Reshaping a nanobody against a DUF2624 protein

The starting design is a 115-residue nanobody that sits against the helices of a DUF2624 domain-containing protein from the Terrabacteria group, mainly using CDR2 and the nearby framework. All structures and outcomes here are computed, so they are plausible but untested by experiment.

Target: MFQLIKNYVSKMKIEDVRKFALKNGIELSDSELDFVYRFVKKNYEALYANPNIDLSKYKNHFSEENYQKIMKLVTEYKAKYLGM

Starting nanobody: QVQLQESGGGLVQAGGSLRLSCAVSGIAVSRAGLYWYRQAPGKQRELVAIILPDLKPMYADSAKGRFTISRDNTKNTVYLQMDNLKPEDTAVYYCNARLGGVSYWGQGTQVTVSS

Modelled complex:
Amino acid sequence: MFQLIKNYVSKMKIEDVRKFALKNGIELSDSELDFVYRFVKKNYEALYANPNIDLSKYKNHFSEENYQKIMKLVTEYKAKYLGM
Amino acid sequence: QVQLQESGGGLVQAGGSLRLSCAVSGIAVSRAGLYWYRQAPGKQRELVAIILPDLKPMYADSAKGRFTISRDNTKNTVYLQMDNLKPEDTAVYYCNARLGGVSYWGQGTQVTVSS
Repeated sequence: MFQLIKNYVSKMKIEDVRKFALKNGIELSDSELDFVYRFVKKNYEALYANPNIDLSKYKNHFSEENYQKIMKLVTEYKAKYLGM
Repeated sequence: QVQLQESGGGLVQAGGSLRLSCAVSGIAVSRAGLYWYRQAPGKQRELVAIILPDLKPMYADSAKGRFTISRDNTKNTVYLQMDNLKPEDTAVYYCNARLGGVSYWGQGTQVTVSS
């Protein structure tokens, strides 16, 4: 699992993040998109190692609406597809 | 009732190609996480390729550049195209679908690559 995620993240482009968010009903502002892209690139190893990591401390980077949608998406996606 | 049935395995010479198919019933492949695993005799089952909803496919190092996972939503079928096959690719290949926290497995198809 981690090896496949690492290979994916190494090739991930900022446009990929925007497209994924849009397909899931989340329209990110340019600043929100930049934050998500940089955060995933920098922290994907830590996120994989600790699936229960508390992300609420990053709430202030998002509109209230987008924060709620993102947290719902992350929680559901991990449970549905990643076994987390 | 969800069912997964793999096909397309067999005996092939090194350097050859095979296309595995996984026919899915009971769930839509467009909504599921789709996985190919393989297990060689005496080895642990290993993850080869993943296609998740709305994401590009992901590959293990052993498969990257040689294998391609895909799906056909109209036929409700998952594929693994395997090119430039090597003897170390010899294994039973399993299709797996995950939806709603539930994992569904096929019975596997044997791939044998002779030198």

Numbering runs sequentially along each chain, without an antibody scheme. The binder's L47, I50, M58 and A60 gather around the target's L4, while Y59 and D61 hydrogen-bond to the target's N7. Binder residues 52 to 56 stretch across the target's Y81, Y77, F20 and D16, and the binder's R31, Y35 and R98 also meet Y81. Each mutant is built on the running best and compared with it.

The first mutant is G33Y/D54Y. G33 in CDR1 grazes the target's Y81, and D54 in CDR2 lies against its F20 and K23. What is the effect on binding?

Prediction: Strongly negative. The model finds no reliable pose. Either tyrosine may be too bulky for its spot, and the starting design stays.

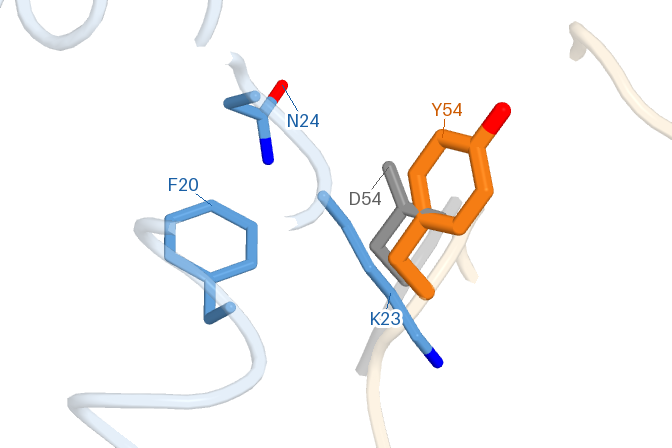
D54Y, laid onto the earlier pose near the target's F20, K23 and N24, with the old side chain gray, the new one orange and target residues blue. In every panel, a dashed line is a polar contact in that particular model; only those that persist from model to model count as bonds in the text.

L52V/K56Y changes CDR2, where L52 rests on the target's Y77 and Y81, and K56 forms a salt bridge with its D16. Is binding tightened or loosened?

Prediction: Tightened, by the look of it. Y56 hydrogen-bonds to the backbone of the target's Y8 and M12 and lies against Y8, K11 and D16. V52 keeps only Y81, while the binder's D54 gains a hydrogen bond to Y77 and R98 loses its packing. Tyrosine's broad ring and hydroxyl plausibly outweigh the salt bridge, though the pair is not separated. Both substitutions carry forward.

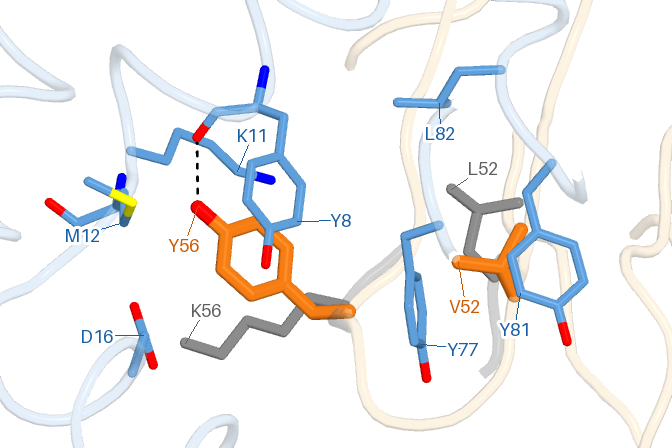
K56Y and L52V with the target's Y8, K11, M12, D16, Y77, Y81 and L82.

Y56M/Y59T replaces that tyrosine along with Y59, whose backbone bonds to the target's N7. True or false: does this strengthen binding?

Prediction: False; binding gets much weaker, with no dependable pose. Methionine has no hydroxyl to offer the target's backbone, which may matter, though T59 could share the blame. Neither is kept.

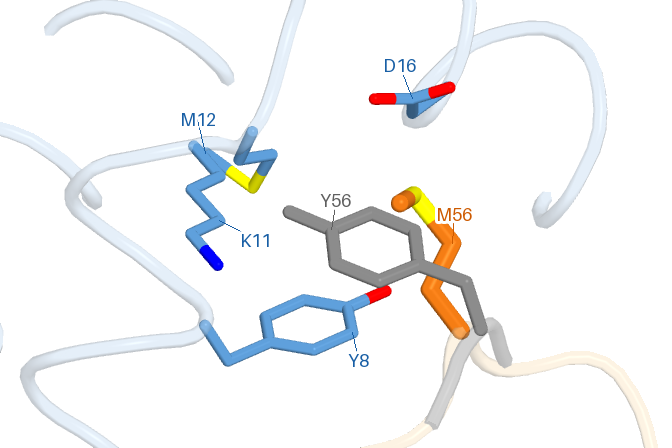
Y56M beside the target's Y8, K11, M12 and D16.

In R31K/G100E, R31 of CDR1 by now only brushes the target's Y81, and G100 of CDR3 has no lasting contact. Is this bad news for binding?

Prediction: No, good news: binding rises. K31 still just brushes Y81 and E100 stays clear of the target, so the contacts do not explain the gain. Both join the running best.

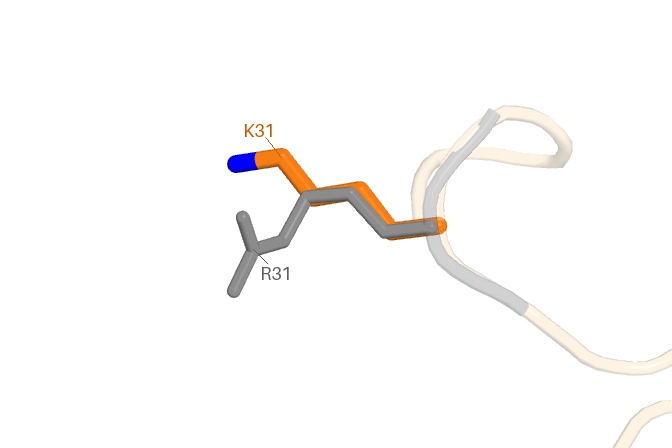
R31K, with no target residue close enough to draw.

Next is V52L/Y56P. V52 touches the target's Y81, and Y56 bonds to the backbone of its Y8 and M12. How does this compare with the running best?

Prediction: It probably underperforms by a wide margin. L52 regains the target's Y77, but P56 keeps only a contact with Y8, and the binder's K64 comes near the like-charged K11 of the target. Losing the tyrosine's hydrogen bonds is the likeliest cause. The mutant is dropped.

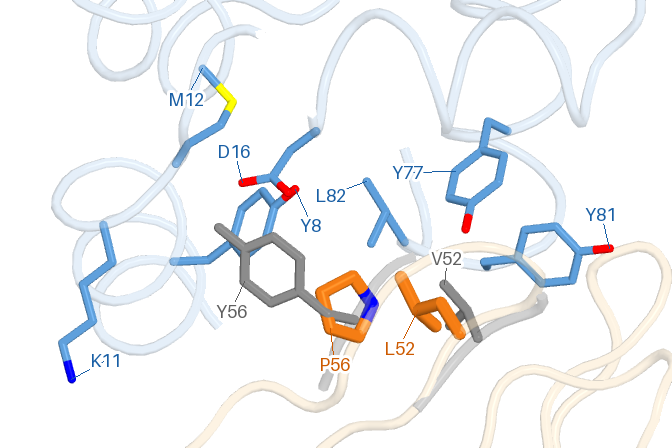
Y56P and V52L with the target's Y8, K11, M12, D16, Y77, Y81 and L82.

P53V/L55Y alters the middle of CDR2. P53 leans on the target's Y81 and makes a backbone hydrogen bond to Y77, while L55 nestles among the target's Y8, F20 and Y77. What does this do to binding?

Prediction: The effect is strongly negative, and no convincing pose emerges. Proline may hold the loop's shape, and tyrosine may crowd the aromatic cluster. The running best stands.

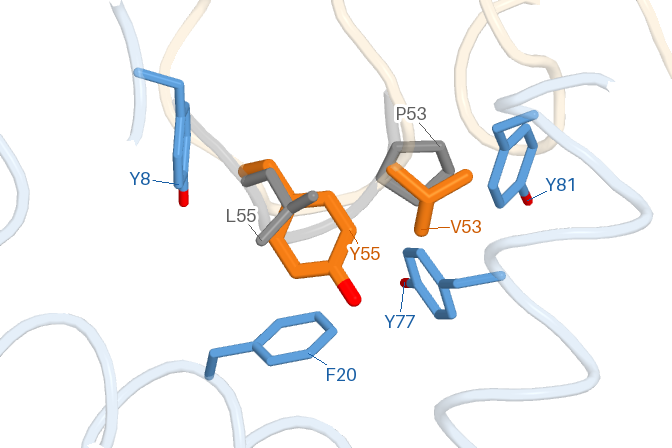
L55Y and P53V, laid onto the earlier pose, with the target's Y8, F20, Y77 and Y81.

L55H/Y56I replaces the same leucine and its neighbor, which covers the target's Y8, M12 and D16. Does binding tighten or loosen?

Prediction: It appears to loosen greatly, and the model cannot settle on a pose. Histidine brings polarity to a greasy site, and isoleucine cannot make tyrosine's side-chain hydrogen bonds. Either could be costly, and both are discarded.

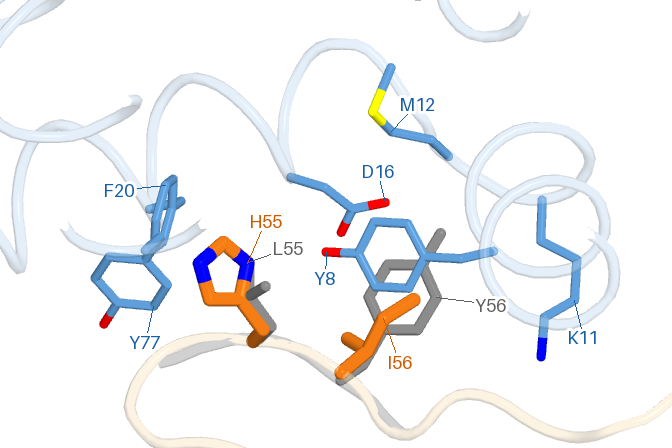
L55H and Y56I, laid onto the earlier pose, with the target's Y8, K11, M12, D16, F20 and Y77.

V52L/L99A pairs V52, which rests on the target's Y81, with L99 in CDR3, which has no consistent contact. Is it true that this strengthens binding?

Prediction: True, binding improves. L52 now meets the target's Y77 and L82, and A99 skims K80. The binder's R98 settles onto Y81 and L82, though D54 loses its bond to Y77. Leucine's longer reach may help, and this result points to P56 as the earlier problem. Both substitutions are kept.

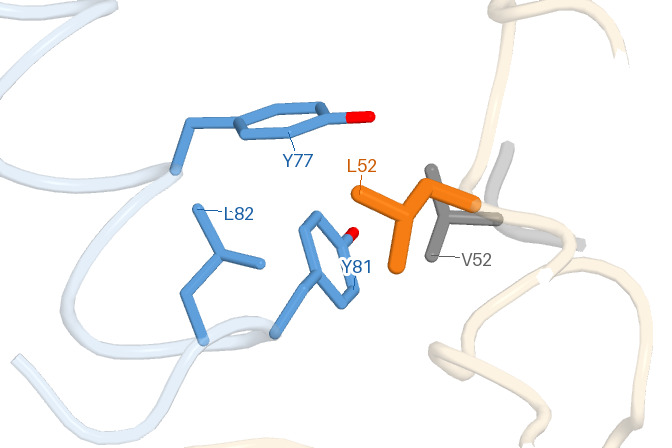
V52L beside the target's Y77, Y81 and L82.

R98M/V102R changes CDR3, where R98 spans the target's K80, Y81, L82 and G83, and V102 sits off the interface. Does this spell trouble for binding?

Prediction: No, it is neutral news. M98 keeps Y81 and G83, R102 finds no partner, and the binder's Y56 loses some packing. Arginine's charge seems dispensable at 98, but the running best is unchanged.

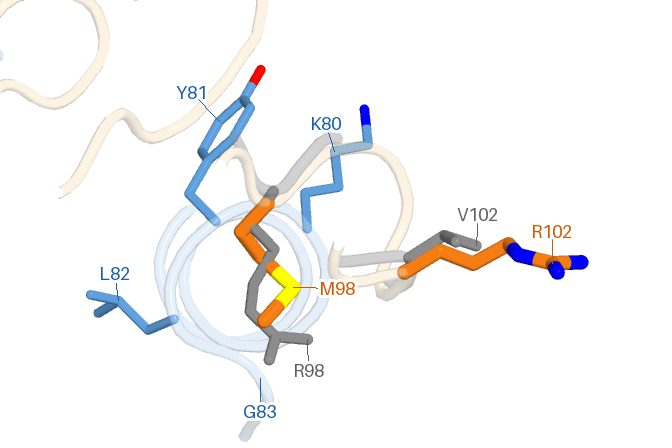
R98M and V102R with the target's K80, Y81, L82 and G83.

L34M/L55I/R98M/S103R touches all three CDRs. L34 and S103 make no regular contact, L55 sits among the target's Y8, F20 and Y77, and R98 spans the target's K80 to G83. How does it measure up to the running best?

Prediction: It probably outperforms it. I55 holds the target's Y8 and F20, M98 lies on Y81 and G83, R103 grazes L82, and M34 stays off the interface. Isoleucine preserves the greasy character of 55, but the contacts single out no source for the gain. All four carry forward.

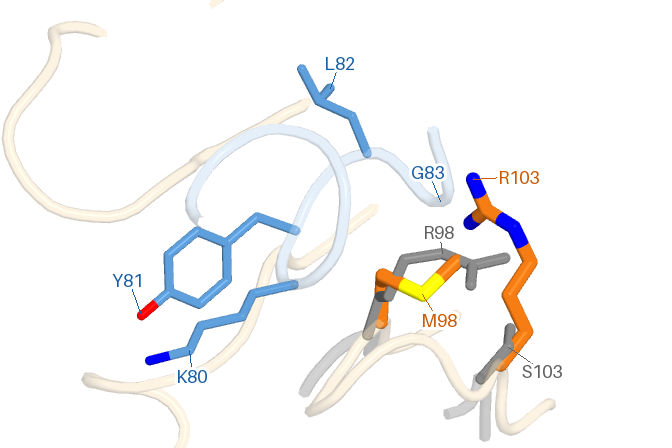
R98M and S103R with the target's K80, Y81, L82 and G83.

In D54G/Y56P/A99S/E100G, D54 lies on the target's F20 and K23 and now bonds to N24. Y56 bonds to the target's backbone, and A99 and E100 skim its K80. What is the effect on binding?

Prediction: Strongly negative. G54 hardly reaches F20 and K23, P56 again keeps only Y8, and S99 and G100 still skim K80. The binder's K64 loses a hydrogen bond to the target's N7 and approaches K11. The stripped CDR2 contacts probably account for the drop, and nothing is kept.

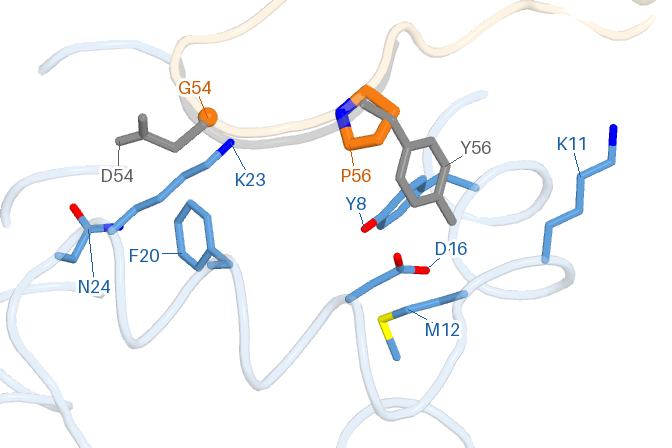
Y56P and D54G with the target's Y8, K11, M12, D16, F20, K23 and N24.

P53A/I55F replaces the proline at the target's Y77 and Y81 and the isoleucine at its Y8 and F20. Is the grip tighter or looser?

Prediction: Far looser, it seems, with no trustworthy pose. As with P53V/L55Y, losing proline and adding a ring come together, so loop flexibility and crowding both remain possible causes. The mutant is set aside.

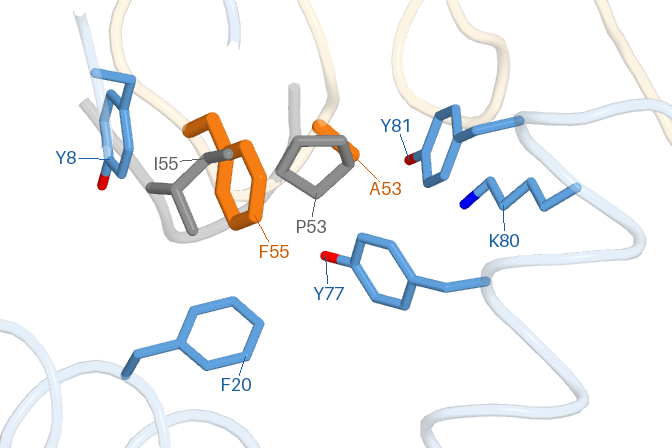
I55F and P53A, laid onto the earlier pose, with the target's Y8, F20, Y77, K80 and Y81.

For L52I/R103Y, L52 bridges the target's Y77 and L82, while R103 just reaches L82. True or false: is binding stronger?

Prediction: False; it is much weaker. I52 touches only the target's Y81, and Y103 has no stable contact. The binder's G101 loses a backbone hydrogen bond to K80, M98 leaves G83, and D54 switches from N24 to Y77. CDR3's hold may have slipped. Since the similarly branched V52 was tolerated earlier, isoleucine is not clearly at fault. Neither is kept.

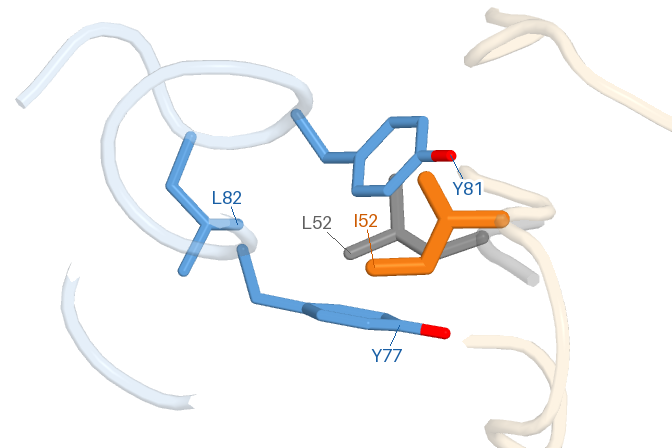
L52I beside the target's Y77, Y81 and L82.

D54S/I55F changes the aspartate that bonds to the target's N24 and the isoleucine on its Y8 and F20. Is this bad news for binding?

Prediction: Yes, binding suffers badly. S54 still touches the target's F20 and K23 but bonds to Y77 instead, and F55 meets Y8, F20 and Y77. The contacts alone hardly explain so large a drop. Losing the negative charge near K23 or straining to fit the ring might, and the running best holds.

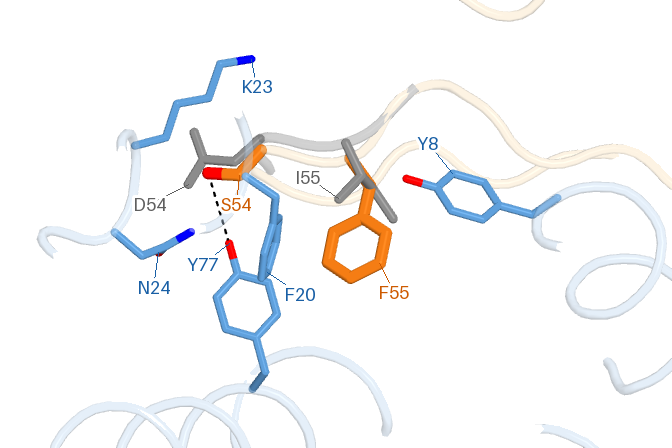
D54S and I55F with the target's Y8, F20, K23, N24 and Y77.

In M58Y/G101Y, M58 lies across the target's L4 and Y8, and G101 pairs backbone to backbone with its K80. How does this fare against the running best?

Prediction: It probably falls far short, as no credible pose is found. A rigid ring may not fit where flexible methionine or tiny glycine did. Both are dropped.

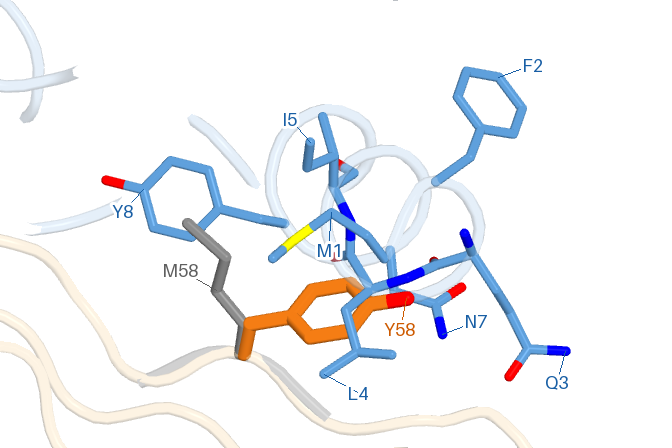
M58Y, laid onto the earlier pose, near the target's M1, L4, I5, N7 and Y8.

Y35N/I50T replaces Y35, which bonds to the backbone of the target's Y81, and I50, which covers its M1 and L4. What happens to binding?

Prediction: The effect is strongly negative. N35 loses contact, and T50 only brushes M1 and L4. The shorter, polar side chains likely leave gaps, so neither is kept.

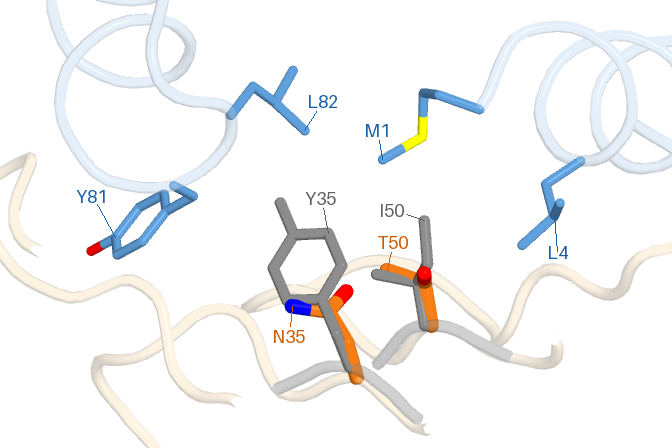
I50T and Y35N with the target's M1, L4, Y81 and L82.

The overall best carries R31K/L34M/L55I/K56Y/R98M/L99A/G100E/S103R, with position 52 back at leucine. It has a confidently modelled interface and is predicted to bind far better than the start.

Final nanobody: QVQLQESGGGLVQAGGSLRLSCAVSGIAVSKAGMYWYRQAPGKQRELVAIILPDIYPMYADSAKGRFTISRDNTKNTVYLQMDNLKPEDTAVYYCNAMAEGVRYWGQGTQVTVSS

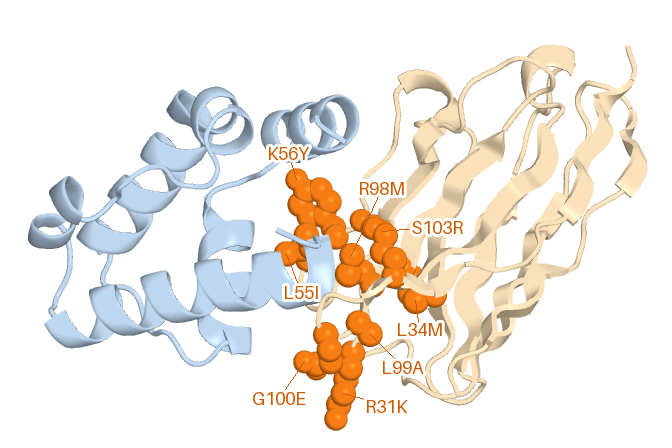
The final complex, with the target pale blue, the binder pale orange and side chains that differ from the start as orange spheres.

Because substitutions came in groups, the lessons for single positions are inferences. The predictions favor a binder whose CDR2 carries the interface: leucine at 52, proline at 53, aspartate at 54 near the target's K23 and N24, leucine or isoleucine at 55 against its Y8 and F20, and tyrosine at 56 reaching its backbone at Y8 and M12.

Around that core, they favor hydrophobic L47, I50 and M58 over the target's L4, with Y59, D61 and K64 bonding to its N7. At the target's C-terminal end, they favor the binder's Y35 and G101 for hydrogen bonds to the backbone, and a long side chain, methionine or arginine, at 98. They argue against rings at 55, against shrinking 35, 50 or 54, against bulky tyrosines at 33, 54, 58 or 101, and against giving up P53 or Y56.